# Fitting a minibinder to a DUF473 protein

How does a small protein grip a surface that mixes arginine-rich helices with the edge of a beta strand? Charged side chains and exposed backbone both interact well with water, so a binder must replace whatever interactions it displaces. That is the problem posed by this target, a DUF473 domain-containing protein from Thermococci.

Target sequence: MELPLLSGITRRTLDSILRNPYRTIEIRSARNYLVLERVHEGDLIFLTYESLEDVTKGTEGIIAKVVRIERTHQRIPWEESDEREMSICRVQLRLVGLGRIIEIHEREGVTMVKVREMTHHEISMG

Starting 66-residue minibinder: NKVEELVEKLIKIIEMQDSDGYKILSDKILEKILKNFNDEVYDEVIKKLDEEAEKRGKELTFAIED

Predicted starting complex, target first:
């Protein structure tokens, strides 16, 4: 299965998804926002703690289904007296399983990964 | 105890970050506060935060920043 890649997700956030399989996350990074820009409800995505530049074949992560996706723009405090507009994507995820990357390629500026689902015996994430 | 102390601290941070109340926790702040605690403490803290969210009719959301 070929999925859009969300990279650089902290291990604690990934752990929270494993513990509550209907977890909502809010993406505030421009890179991951662009990944989600063409994602729709019902689509699958792949999440990893690895930074994008460190992602390789064999990288492990979470396979999740997008249950709900919402996009907004907010003014965020920046430095003492300034504000910046940020594009924000809020996604409610349903845990599907754990996976390992077997292929990586780019599609229109977005990193796509082909993933093999892992069994209980292969799960070694802490 | 330590778990209750952490939960109380995190609830205050969540309320400060979310004007609707009790919804959003920055992943960076979570990592910083909990980095020196084992998985059992982490699991109990998250469980209690999820329980408090449910009592308020809210959903705990993790914000992923830069």
């Amino acid at each position: 299965m070929e999925l859009p890649l969300l990279s650089g997700i902290t291990r604690r956030t990934l752990d929270s998804i494993l513990r509550n399989p209907y977890r909502t996350i809010e993406i505030r990074s421009a890179r991951n926002y662009l990944v989600l820009e063409r994602v729709h409800e019902g689509d699958l995505i792949f999440l990893t703690y690895e930074s994008l530049e460190d992602v390789t074949k064999g990288t492990e992560g979470i396979i999740a289904k997008v249950v709900r996706i919402e996009r907004t723009h907010q003014r965020i405090p920046w430095e003492e007296s300034d504000e910046r507009e940020m594009s924000i994507c809020r996604v409610q995820l349903r845990l599907v399983g754990l996976g390992r990357i077997i292929e990586i390629h780019e599609r229109e500026g977005v990193t796509m990964v082909k993933v093999r689902e892992m069994t209980h015996h292969e799960i070694s994430m802490g | 105890n330590k778990v209750e102390e952490l939960v109380e601290k995190l609830i205050k941070i969540i309320e400060m970050q979310d004007s609707d109340g009790y919804k959003i926790l920055s992943d960076k702040i979570l990592e910083k506060i909990l980095k020196n605690f084992n998985d059992e403490v982490y699991d109990e803290v998250i469980k209690k935060l999820d329980e408090e969210a449910e009592k308020r009719g809210k959903e705990l959301t993790f914000a992923i920043e830069d």

All structures and binding changes here are computed, with none measured in the lab. Each candidate is made from the current lead, the best design so far. Residues belong to the binder unless marked as the target's.

## F37->E and Y42->A

Do F37->E and Y42->A give the target a stronger predicted partner than the starting design?

Prediction: Yes, a stronger partner. Y42, in the third helix, lies against target R12, D15 and R19 and hydrogen-bonds to that R12's backbone. Alanine keeps only the packing with target R12, which L34 now also leans on. Loop position 37 retains its backbone hydrogen bond to the same arginine.

A smaller residue may let the helix settle, or glutamate may suit the positive surroundings, but neither effect is isolated. Both mutations carry forward into the current lead.

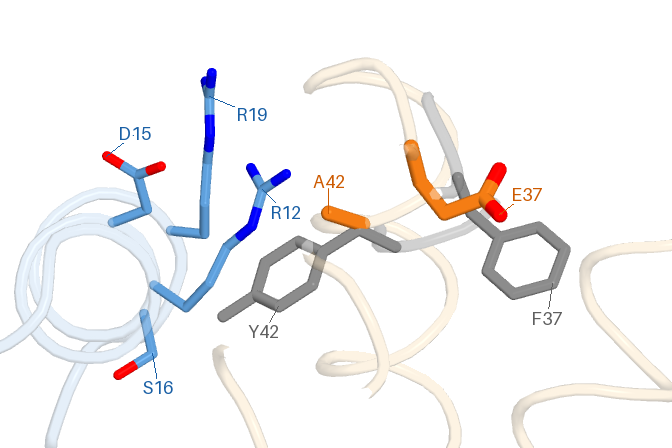
Y42->A and F37->E near target R12, D15 and R19, with old side chains gray, new ones orange and target residues blue. In every panel, a dashed line is a polar contact in that particular model; the description keeps to bonds found in a majority of the models.

## K35->E

How is K35->E expected to fare against the current lead?

Prediction: About equally. This loop lysine only grazes target R12, and glutamate finds no lasting contact, which may explain why reversing the charge matters little. K35 stays.

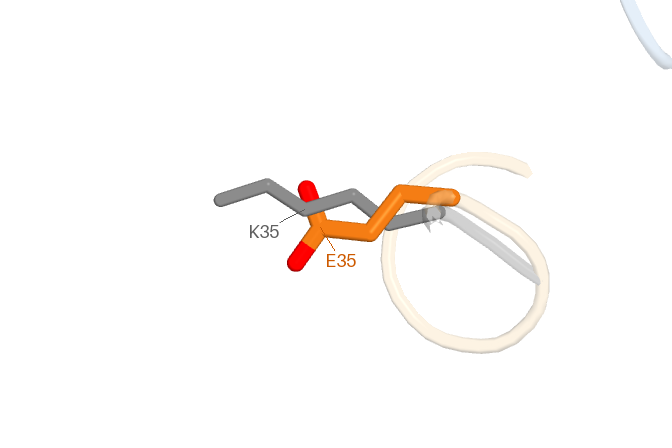
K35->E, with no target residue near enough to draw.

## I24->A and L34->D

Is the candidate with I24->A and L34->D a poorer predicted binder?

Prediction: Yes, far poorer. In the current lead, I24 on the first strand rests against target E26, while L34 on the second helix meets target R12 through packing and a backbone hydrogen bond. The candidate cannot be placed reliably on the target. Removing two hydrophobic side chains could undermine either the interface or the binder's fold.

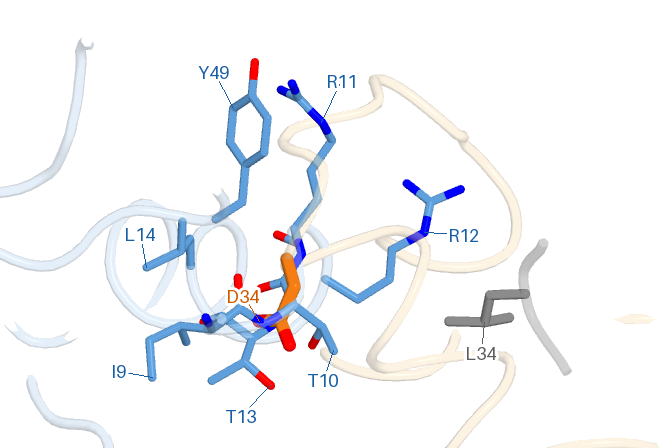
L34->D overlaid on the current lead's pose, near target T10, R12 and T13.

## I64->M

Does I64->M improve the modelled fit at the interface?

Prediction: No, binding worsens sharply. Loop residue I64 nestles against target I9, I25 and I27 and pairs its backbone with target E26 and R28. Methionine yields no dependable arrangement. It is also hydrophobic, so the likely problem is shape: a long, flexible chain replaces a compact, branched one.

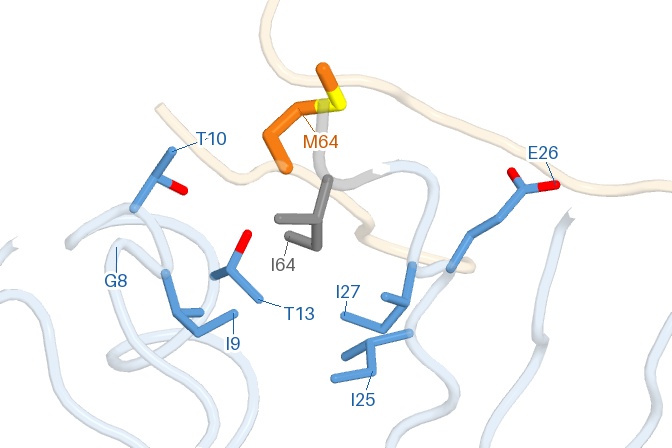
I64->M beside target I9, I25 and I27.

## E31->Y and D43->K

Are E31->Y and D43->K expected to give the target a stronger partner?

Prediction: No, a much weaker one. E31, in the second helix, touches target T10 and hydrogen-bonds to the backbone of target R12. D43, in the third, forms a salt bridge with target R19. The new geometry is uncertain, but lysine would plausibly turn that attraction into repulsion. Tyrosine's share is unknown.

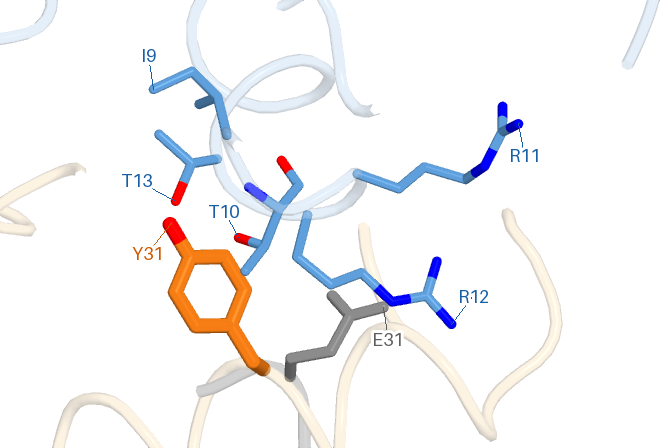
E31->Y overlaid on the current lead's pose, near target T10, R11 and R12.

## K35->R and F62->W

How does the candidate with K35->R and F62->W fare?

Prediction: Far worse, with no trustworthy placement. F62, on the second strand, fits against target T13, S16 and R23 while its backbone pairs with target T24 and E26. Tryptophan may be too large here. K35 only brushes target R12, making its mutation the less likely cause.

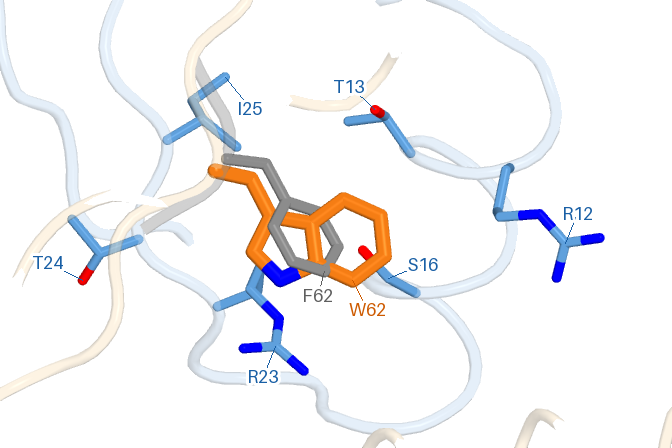
F62->W among target T13, S16 and R23.

## A42->E and T61->L

Do A42->E and T61->L make a poorer predicted binder?

Prediction: Yes, a much poorer one. A42 sits against target R12, and strand residue T61 lies along target T24, I25 and E26. Their replacements cannot be located confidently. Glutamate might crowd the helix contact, while leucine gives up the branching near the backbone that favors strands.

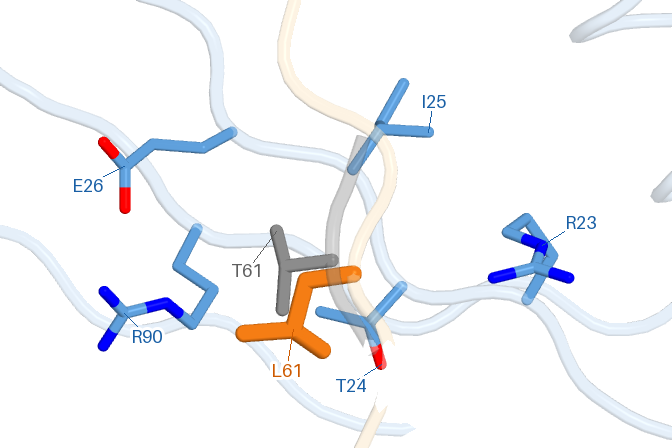
T61->L overlaid on the current lead's pose, beside target T24, I25 and E26.

## F62->N and A63->I

Do F62->N and A63->I improve modelled complementarity?

Prediction: No, binding worsens greatly, and no convincing complex forms. Asparagine removes the ring that covers target T13, S16 and R23, while isoleucine adds bulk where A63 meets target R28. This pair alone cannot tell us which matters.

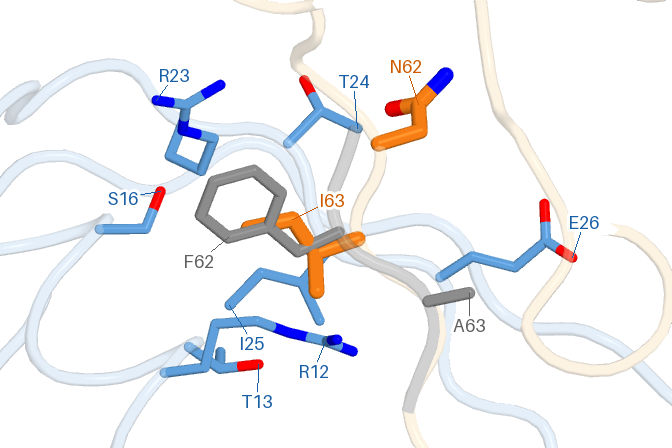
F62->N and A63->I near target T13, S16, R23 and E26.

## A63->R

Does A63->R give the target a stronger predicted partner?

Prediction: Yes, a stronger one. Alanine touches only target R28. Arginine keeps that contact and adds packing and a salt bridge with target E26. This apparently outweighs both the nearby positive charge of target R28 and the loss of some D27 and E31 contacts with target T10. R63 joins the current lead.

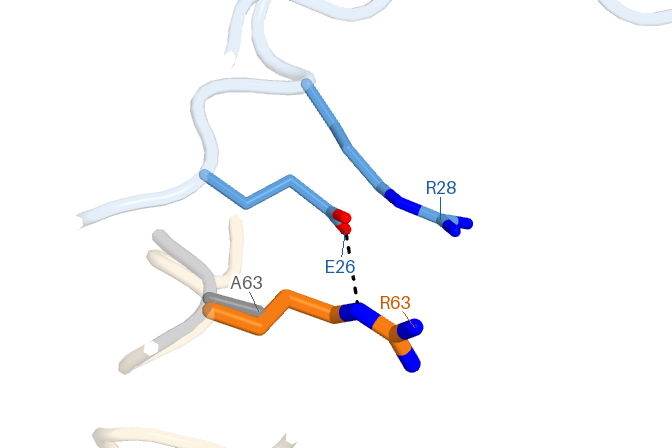
A63->R beside target E26 and R28.

## E31->D and E59->L

How does the candidate with E31->D and E59->L compare with the current lead?

Prediction: It fares about equally. The shorter D31 loses its hydrogen bond to the backbone of target R12, and leucine at strand position 59 cannot keep those to target T24 and Q92. Meanwhile Y22 gains contacts with target T24, E70 and R90, perhaps compensating. Neither mutation is kept.

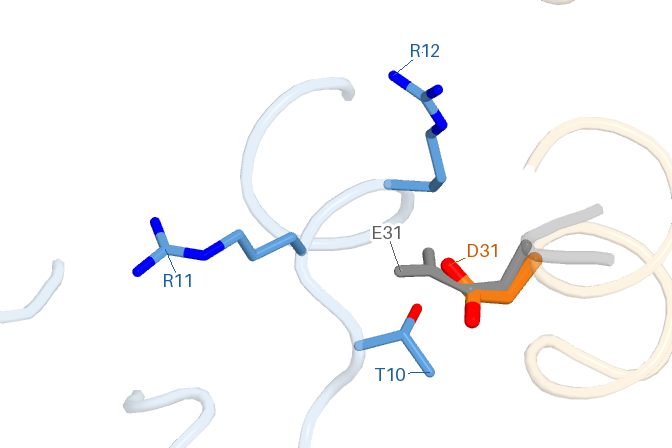
E31->D near target T10, R11 and R12.

## A42->Q and D50->Q

Is the candidate with A42->Q and D50->Q expected to bind more poorly?

Prediction: Yes, far more poorly, and its position is unresolved. D50, in the third helix, offers a hydrogen bond to target N20 and a salt bridge to target R23. Neutral glutamine cannot supply that charge pairing, and at position 42 it may crowd target R12. Either could contribute.

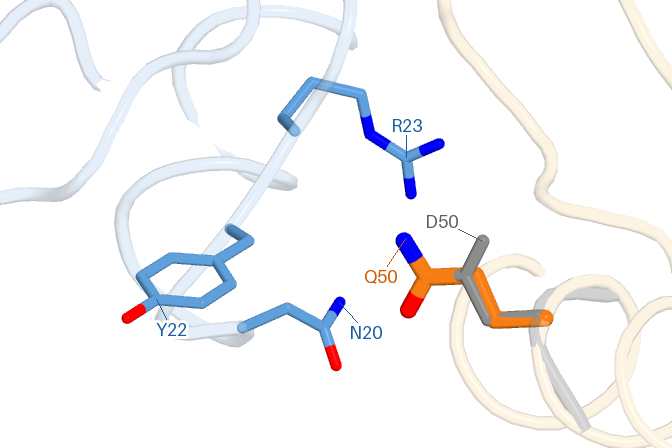
D50->Q overlaid on the current lead's pose, near target N20 and R23.

## D50->N and R63->G

Do D50->N and R63->G improve the computed fit?

Prediction: No, binding deteriorates severely, leaving no reliable complex. The pair removes the charges behind the salt bridges from D50 to target R23 and from R63 to target E26. Glycine may also loosen the strand.

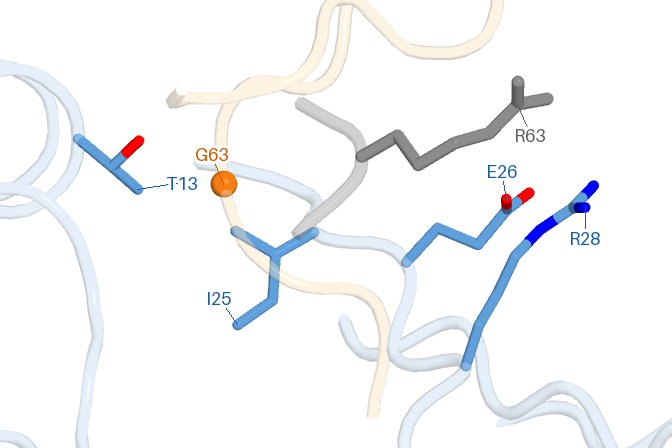
R63->G overlaid on the current lead's pose, beside target E26 and R28.

## E31->W and F62->T

Do E31->W and F62->T make a stronger predicted partner?

Prediction: No, a weaker one. T62 preserves the backbone pairing and contact with target T13 but no longer reaches target S16 or R23. W31 spreads over target T10, R11 and R12 without glutamate's hydrogen bond.

Elsewhere D27 gains hydrogen bonds, while D43 loses its salt bridge to target R19 and E59 its bond to target Q92. Threonine seems to sustain the strand without replacing the ring.

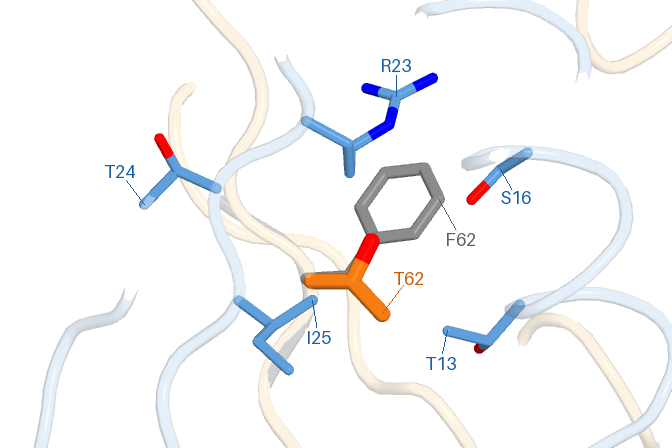
F62->T among target T13, S16 and R23.

## T61->Y and R63->E

How does the candidate with T61->Y and R63->E fare?

Prediction: Much worse, with no credible docking. Glutamate puts a negative charge where arginine pairs with target E26, suggesting repulsion. Tyrosine may also be too bulky for threonine's place along target T24, I25 and E26.

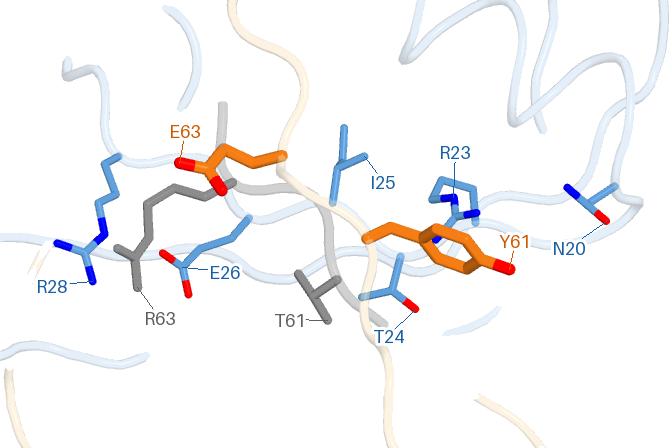
R63->E and T61->Y overlaid on the current lead's pose, near target T24, E26 and R28.

## D39->E and I64->V

Do D39->E and I64->V make a poorer predicted binder?

Prediction: No, an equivalent one. In the third helix, E39 loses aspartate's salt bridge to target R12 and remains near the like charge of target D15. V64 lets go of target T13 but still meets target I9, I25 and I27. Unlike methionine, valine shares isoleucine's branching, which may explain the tolerance. The current lead is unchanged.

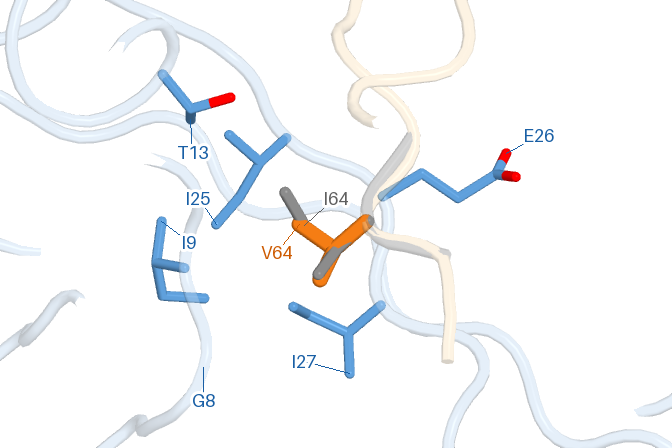
I64->V beside target I9, I25 and I27.

## F62->N

Does F62->N alone improve modelled complementarity?

Prediction: No, binding worsens drastically, and the binder has no assured position. This mutation therefore does harm without A63->I. A small polar amide probably cannot replace the ring's broad contact with target T13, S16 and R23, and it suits a strand less well than threonine.

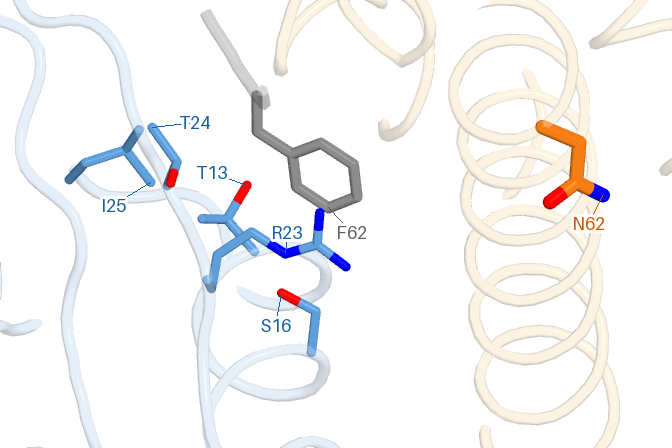
F62->N overlaid on the current lead's pose, among target T13, S16 and R23.

## K23->M and D66->Q

Are K23->M and D66->Q expected to give the target a stronger partner?

Prediction: Yes, a far stronger one. Neither residue at position 23, on the first strand, makes a persistent target contact. Terminal D66 rests on target S29, whereas glutamine only skims target S7, G8, S29 and N32. Elsewhere Y22 gains a hydrogen bond to target E70 and packing with target R90, E31 regains target T10, and D43 no longer sits close to target D15.

Removing two charges may help indirectly, but the direct contacts do not explain so large a gain. Both mutations are kept.

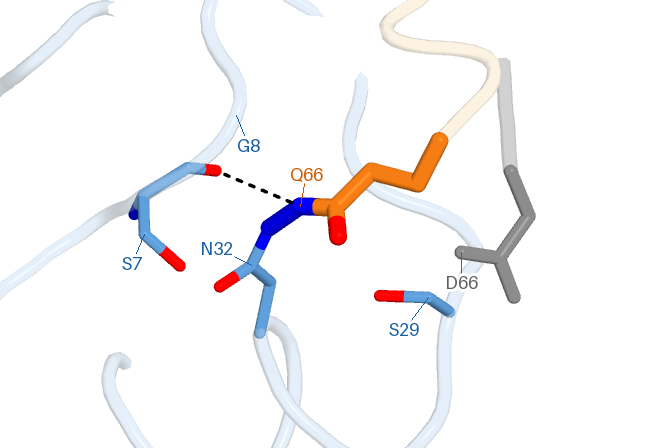
D66->Q near target S7, G8, S29 and N32.

## The resulting design

The best design overall carries K23->M, F37->E, Y42->A, A63->R and D66->Q, and is predicted to bind far better than the start.

Final sequence: NKVEELVEKLIKIIEMQDSDGYMILSDKILEKILKNENDEVADEVIKKLDEEAEKRGKELTFRIEQ

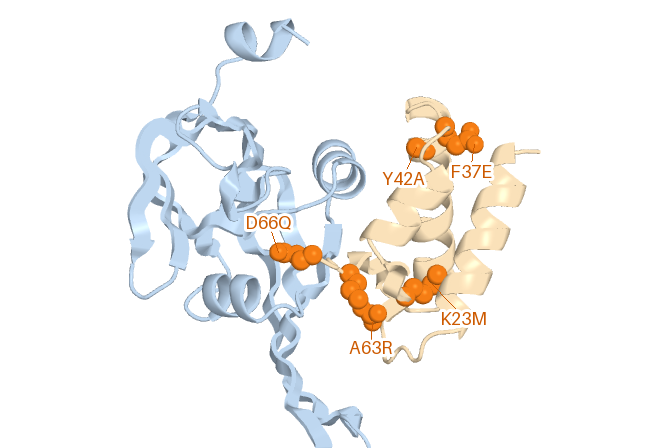
The whole final complex, with the target pale blue, the binder pale orange and side chains that differ from the start as orange spheres.

## What this target wants

The predictions favor a binder strand that pairs its backbone with target T24 and E26. Along it, they favor phenylalanine at 62, arginine at 63 to reach target E26, and a compact branched residue, isoleucine or valine, just beyond at 64.

Paired mutations give less certain support to threonine at 61, alanine at 42 against target R12, and aspartates at 43 and 50 facing target R19 and R23. M23 and Q66 are favored together.

The predictions argue most directly against asparagine at 62 and methionine at 64. They also caution against enlarging 42 or 61, stripping hydrophobic bulk from 24 and 34, and removing or reversing the charges at 43, 50 and 63.